# An antibody Fv against a Paenibacillus phage protein

A glutamate stands out at this site, a negative charge on a helix face otherwise rich in alanine and leucine. It belongs to a phage protein from Paenibacillus, of which the sequence here may be a single domain. All structures and outcomes below were computed, and none has been tested experimentally.

Target: MRINKVPITLDRERSIVFDLNAFCALEEKFGSEKKAVEELATGSLKAVRTFLWAGLIHEDELLTEKQVGSMISAQNIQEIAEQLLLAASGSLPEAKTEAKN

Starting Fv: VH: QVQLLQSGAELVRPGASVTLSCKASGYSITIYYMHWVKQTPVRGLDWIGAFILLIDLEASNQKVKGRAILTADKSSSTAYMELRSLTSEDSAVYYCTRLLAFTRPDVWGTGTTVTVSS VL: DVLMTQTPLSLPVSLGGQASISCRSSQSLQKFNGESNLEWYLQKPGQSPKLLIYKAKTLESGVPDRFSGSGSGTDFTLKISRVETEDLGVYYCFQYLGIRATFGGGTKLEIK

H: and L: mark the binder's heavy and light chains, numbered sequentially rather than by an antibody scheme, and unprefixed residues are the target's.

In the starting model that glutamate, E82, hydrogen-bonded to H:Y32 and lay against H:L100, with H:I31 nearby on L85 and L86. H:L54 and H:I55 met the helix carrying V37, whose A41 backbone was hydrogen-bonded to H:Y33. H:F102 sat among G43, L45, V48 and A81.

## Step 1: H:L100P and L:K57S

Binding under H:L100P and L:K57S was predicted to be impaired. The complex could no longer be placed reliably. H:L100, in CDR-H3, had covered E82 and L85, whereas L:K57 had no persistent contact. Proline shortens the side chain and constrains the backbone, making it the likelier cause, though neither change was tested alone.

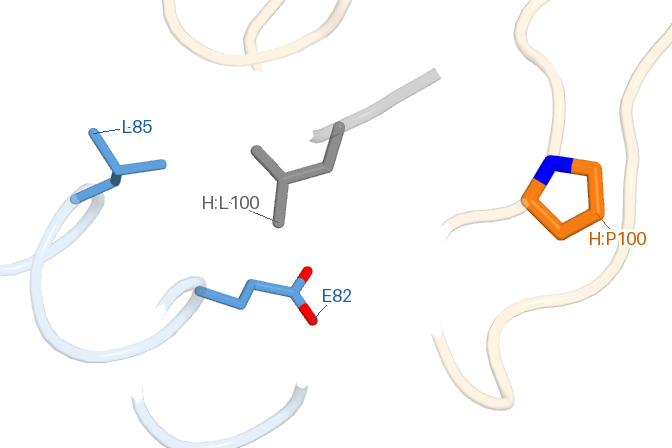
H:L100P laid onto the earlier pose near E82 and L85, with the old side chain gray, the new one orange and target residues blue. Here and below, any dashes link polar atoms that lie close in one sampled model; some don't hold up in repeat predictions, and the text doesn't count them.

## Step 2: H:I55F

H:I55F gave what was predicted to be a far worse binder. The isoleucine in CDR-H2 had rested on V37, E38 and A41, and with phenylalanine no convincing arrangement emerged. A rigid ring was probably too bulky so close to the helix.

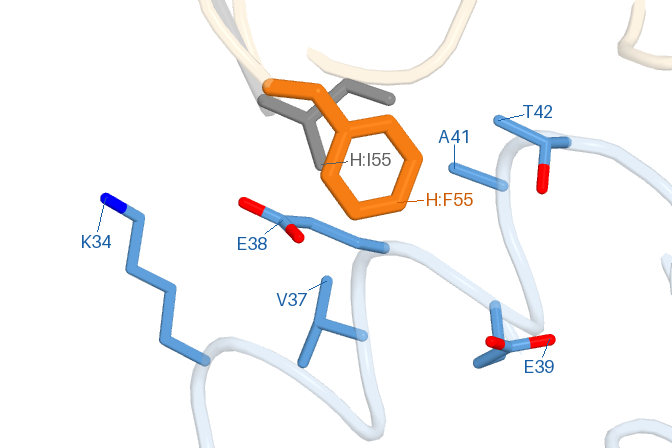
H:I55F laid onto the earlier pose beside V37, E38 and A41.

## Step 3: H:Y33K, H:F51R and H:F102L

For H:Y33K, H:F51R and H:F102L, the computed consequence was a large loss in complex formation, and the docking became uncertain. The set replaced both the tyrosine bonded to A41 and the ring among G43, L45, V48 and A81. It also put a charge at H:51, which had no stable contact but may support CDR-H2. Any of these could have been responsible.

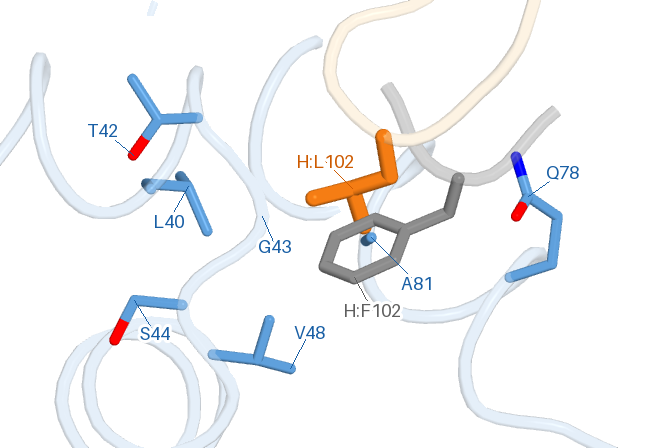
H:F102L with G43, V48, Q78 and A81.

## Step 4: H:Y32M and H:Y33F

With H:Y32M and H:Y33F, predicted binding was greatly weakened relative to the current lead, still the starting design. No dependable model of the complex resulted. These CDR-H1 tyrosines had bonded to E82 and the A41 backbone, and neither replacement offers a comparable donor, so the pair of lost hydrogen bonds is a plausible explanation.

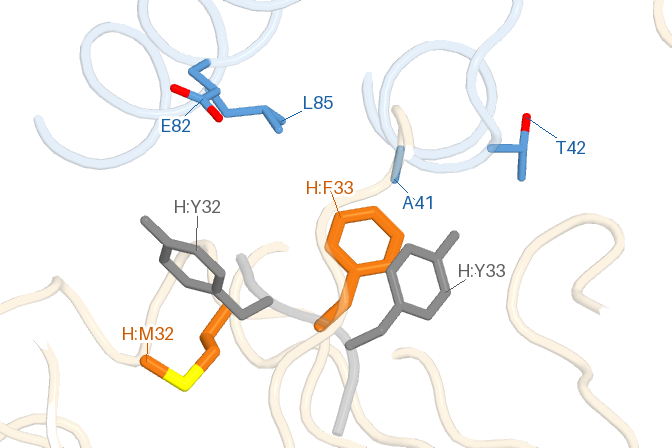
H:Y33F and H:Y32M with A41, T42, E82 and L85.

## Step 5: H:I29F, H:A101P and L:N33D

H:I29F, H:A101P and L:N33D probably impaired binding severely, according to the prediction. H:I29 had no regular target contact, H:A101 only grazed A41 and G43, and L:N33 brushed A74. The variant's position on the target was unresolved, and such faint contacts did not explain the loss.

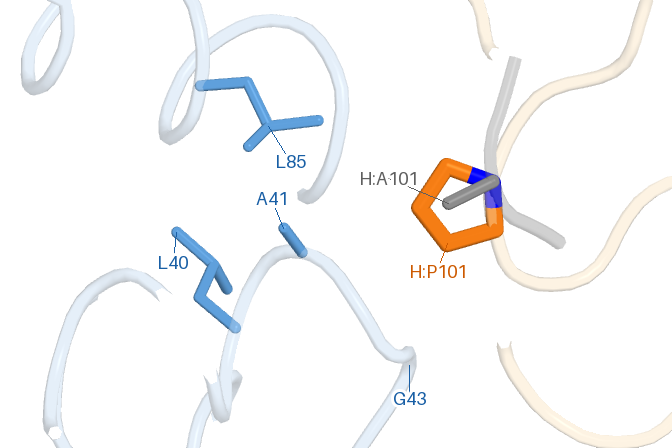
H:A101P with L40, A41, G43 and L85.

## Step 6: H:Y33W and H:T103S

Modelled binding under H:Y33W and H:T103S was improved, and both were carried forward. Tryptophan kept the hydrogen bond to A41, presumably through its indole NH, while offering a broader ring. Serine, like threonine, only skimmed Q78. Elsewhere H:F102 reached I77 and L:I99 met T42, suggesting a snugger fit that cannot be assigned to either change alone.

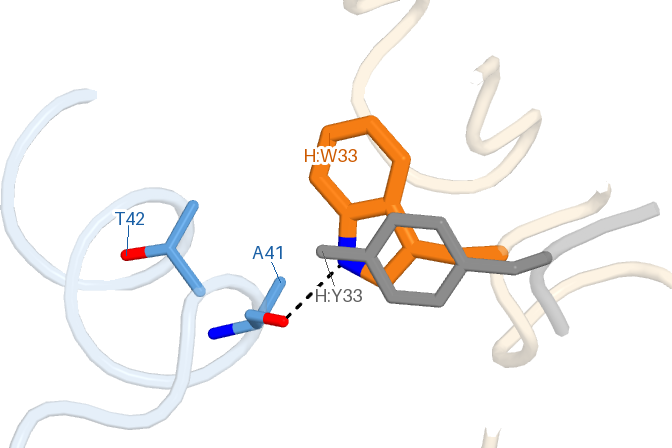
H:Y33W beside A41 and T42.

## Step 7: H:I55V

H:I55V yielded a better binder in the prediction and became the current lead. Valine stayed on V37 and E38 but gave up A41, so added contact was not the reason. Taken with step 2, this suggested a cramped position where a smaller branched side chain lets the loop settle.

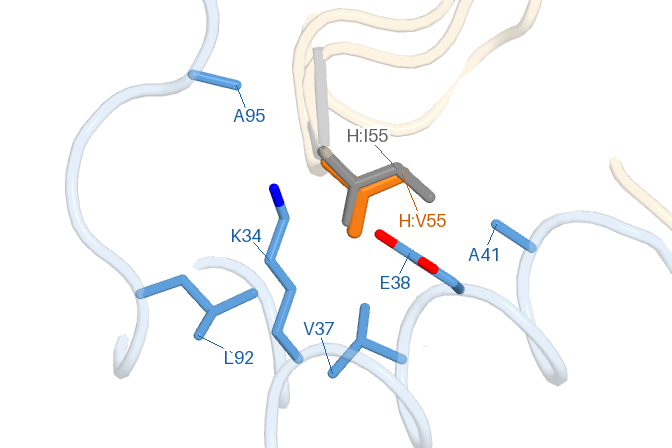
H:I55V with V37, E38 and A41.

## Step 8: H:L54F and H:A101P

H:L54F and H:A101P brought a predicted gain in complex formation, and both were kept. Leucine had touched V37 and S89, and phenylalanine added L85 and A88, bridging the helices across a largely nonpolar surface. Proline turned alanine's glancing contacts into packing against A81 and E82, perhaps also stiffening CDR-H3.

Around them, H:Y32 leaned onto E82 as H:L100 left it, H:V55 regained A41, and H:S103 hydrogen-bonded to Q78. Credit could not be divided, but the proline, also present in step 5, was evidently acceptable here.

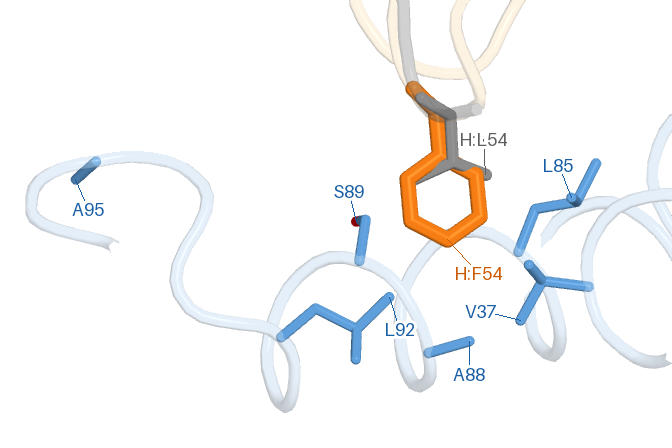
H:L54F among V37, L85, A88 and S89.

## Step 9: L:N33Y and L:I99Q

L:N33Y with L:I99Q left predicted binding essentially unchanged, and the current lead stood. In CDR-L1, tyrosine extended asparagine's contact with A74 to S73 and hydrogen-bonded to the I72 backbone, although L:F32 lost S73. In CDR-L3, polar glutamine only brushed A41 and T42, where isoleucine had sat firmly on T42. A gain and a loss may have cancelled.

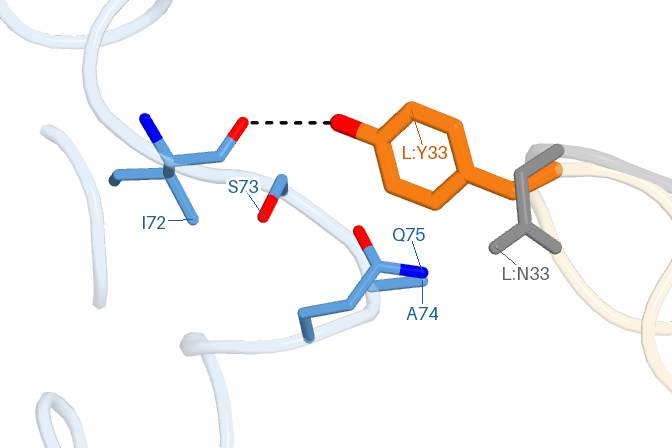
L:N33Y with I72, S73, A74 and Q75.

## Step 10: H:T30I, H:E58T and L:N33Y

H:T30I, H:E58T and L:N33Y were predicted to improve binding, and all three entered the current lead. The tyrosine again bonded to I72 and lay over S73 and A74, this time with L:I99 intact. It offered the most visible explanation, since neither heavy-chain position engaged the target before or after. Indirect effects, such as removing a negative charge near an acidic surface, remained possible.

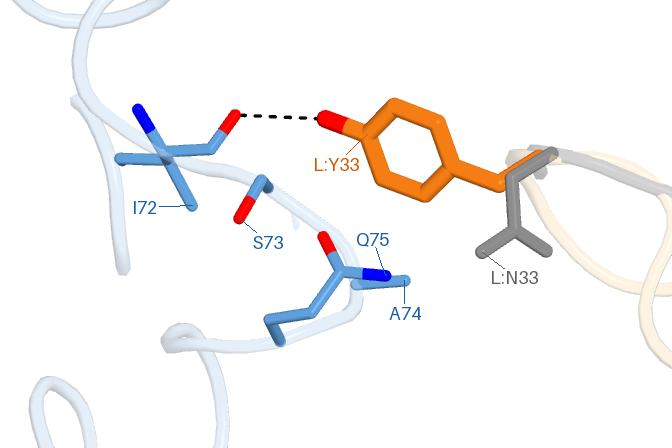
L:N33Y alongside I72, S73 and A74.

## Step 11: L:E35F, L:N37F and L:I99Q

Under L:E35F, L:N37F and L:I99Q, computed binding was impaired. L:F35 settled on A74, which glutamate had only grazed, while L:37 stayed clear of the target. Glutamine again loosened the hold on T42. That fitted a preference for isoleucine at L:99, although the new rings might also have disturbed CDR-L1.

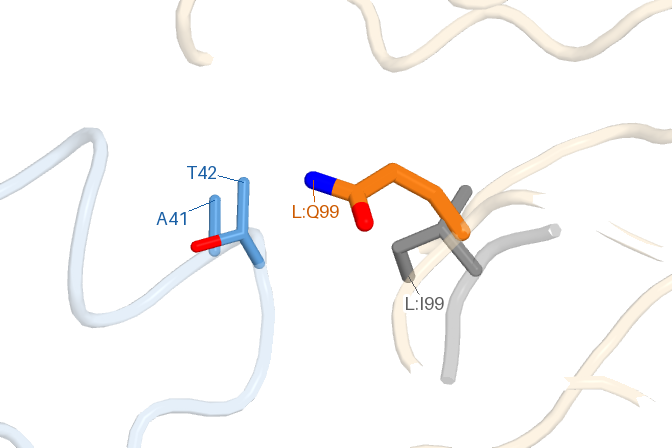
L:I99Q near A41 and T42.

## Step 12: H:F54Y, H:F102M and L:Y33H

H:F54Y, H:F102M and L:Y33H were probably neutral for predicted binding and were not adopted. H:Y54 traded packing with A88 for a hydrogen bond to its backbone, and lost L92 and a main-chain bond to K96. H:M102 kept most of the hydrophobic patch, losing L45 but bonding through its backbone to Q78. The shorter L:H33 retained only A74. H:P101 gained L85, and H:S103 replaced H:L100 against Q78, so the exchanges may have balanced.

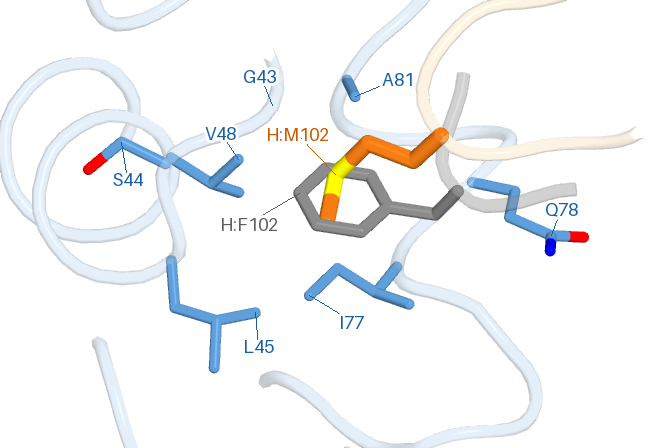
H:F102M among G43, L45, V48, I77, Q78 and A81.

## Step 13: H:I29F

The predicted consequence of H:I29F alone was a large loss in complex formation. Neither side chain made lasting target contact, yet H:Y32 lost its hydrogen bond and packing with E82, and H:L100 left Q78. H:W33 gained T42, and H:I52 met A41 and T42. The larger residue probably reshaped CDR-H1 from within, which could also account for step 5.

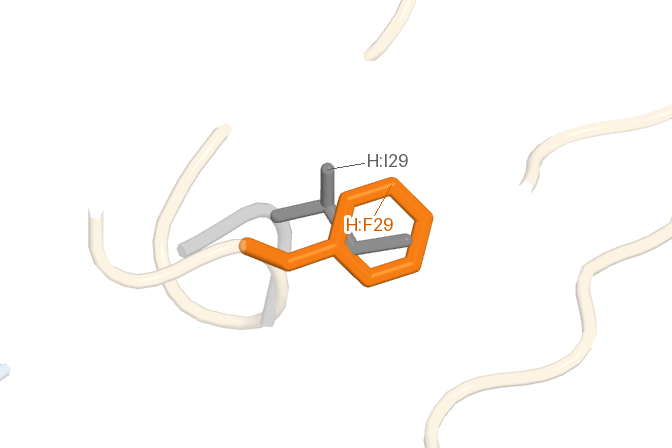
H:I29F, with no target residue close enough to be drawn.

## Step 14: L:Y33F

With L:Y33F, modelled binding was about unchanged relative to the current lead, which was retained. Removing the hydroxyl cost the bond to I72, but the ring stayed on S73 and A74 and took over I77 from L:F32. The hydrogen bond therefore looked dispensable when the ring remained.

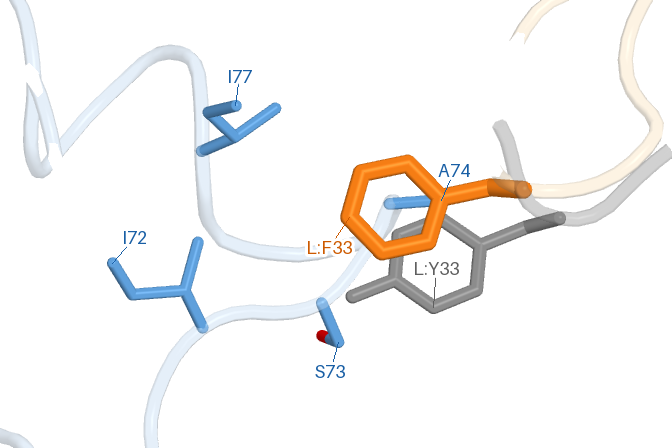
L:Y33F with I72, S73, A74 and I77.

## Step 15: H:M34I

H:M34I was predicted to make little difference to binding and was left out. Neither residue held a target contact, and the only addition was H:S103 against Q78. This usually inward-facing position seemed to accept either hydrophobic side chain.

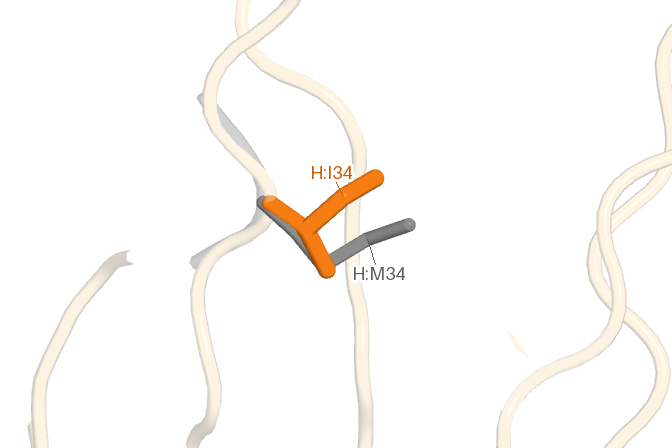
H:M34I, with no target residue within drawing range.

## Step 16: H:I31T, H:Y32H and L:I99T

Binding under H:I31T, H:Y32H and L:I99T was predicted to be severely impaired, and the variant was dropped. H:T31 still met L85 and L86, L:T99 still met T42, and H:H32 kept the hydrogen bond to E82 while losing the packing. These modest differences hardly explained so large a fall. All three replacements were smaller and more polar, so reduced hydrophobic burial may have contributed.

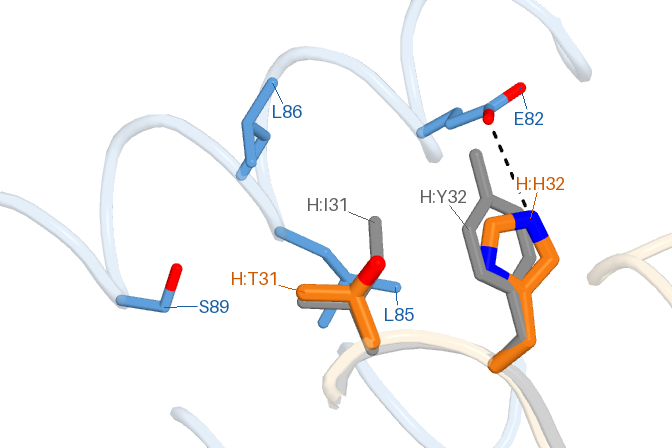
H:I31T and H:Y32H with E82, L85, L86 and S89.

## What the target favors

The best design came from step 10 and was predicted to bind far better than the start, with a confidently modelled interface. It carried H:T30I, H:Y33W, H:L54F, H:I55V, H:E58T, H:A101P, H:T103S and L:N33Y.

Final Fv: VH: QVQLLQSGAELVRPGASVTLSCKASGYSIIIYWMHWVKQTPVRGLDWIGAFILFVDLTASNQKVKGRAILTADKSSSTAYMELRSLTSEDSAVYYCTRLLPFSRPDVWGTGTTVTVSS VL: DVLMTQTPLSLPVSLGGQASISCRSSQSLQKFYGESNLEWYLQKPGQSPKLLIYKAKTLESGVPDRFSGSGSGTDFTLKISRVETEDLGVYYCFQYLGIRATFGGGTKLEIK

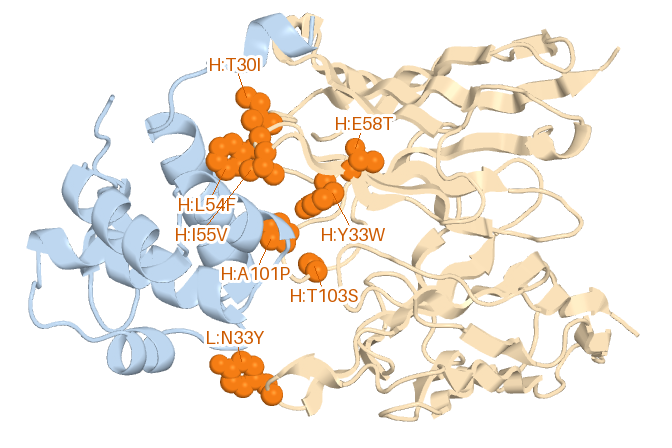
The final complex, with the target pale blue, the binder pale orange and side chains that differ from the start as orange spheres.

The predictions favored broad hydrophobic coverage secured by aromatic hydrogen-bond donors: H:Y32 on E82 and H:W33 at the A41 backbone. They favored a ring at H:54 between V37 and L85, a small valine at H:55, and proline at H:101 against A81 and E82. The patch around V48 and I77 suited a large nonpolar H:102, phenylalanine or perhaps methionine. An aromatic L:33 covered S73 and A74, with L:F32 nearby on L45 and isoleucines at H:31 and L:99 covering L85, L86 and T42.

The clearest things to avoid were phenylalanine at H:55 and at H:29, even though the latter lay away from the target. With less certainty, because they came in combinations, the predictions also disfavored proline at H:100, removing the donors at H:32 and H:33, and polar replacements for those two contacting isoleucines.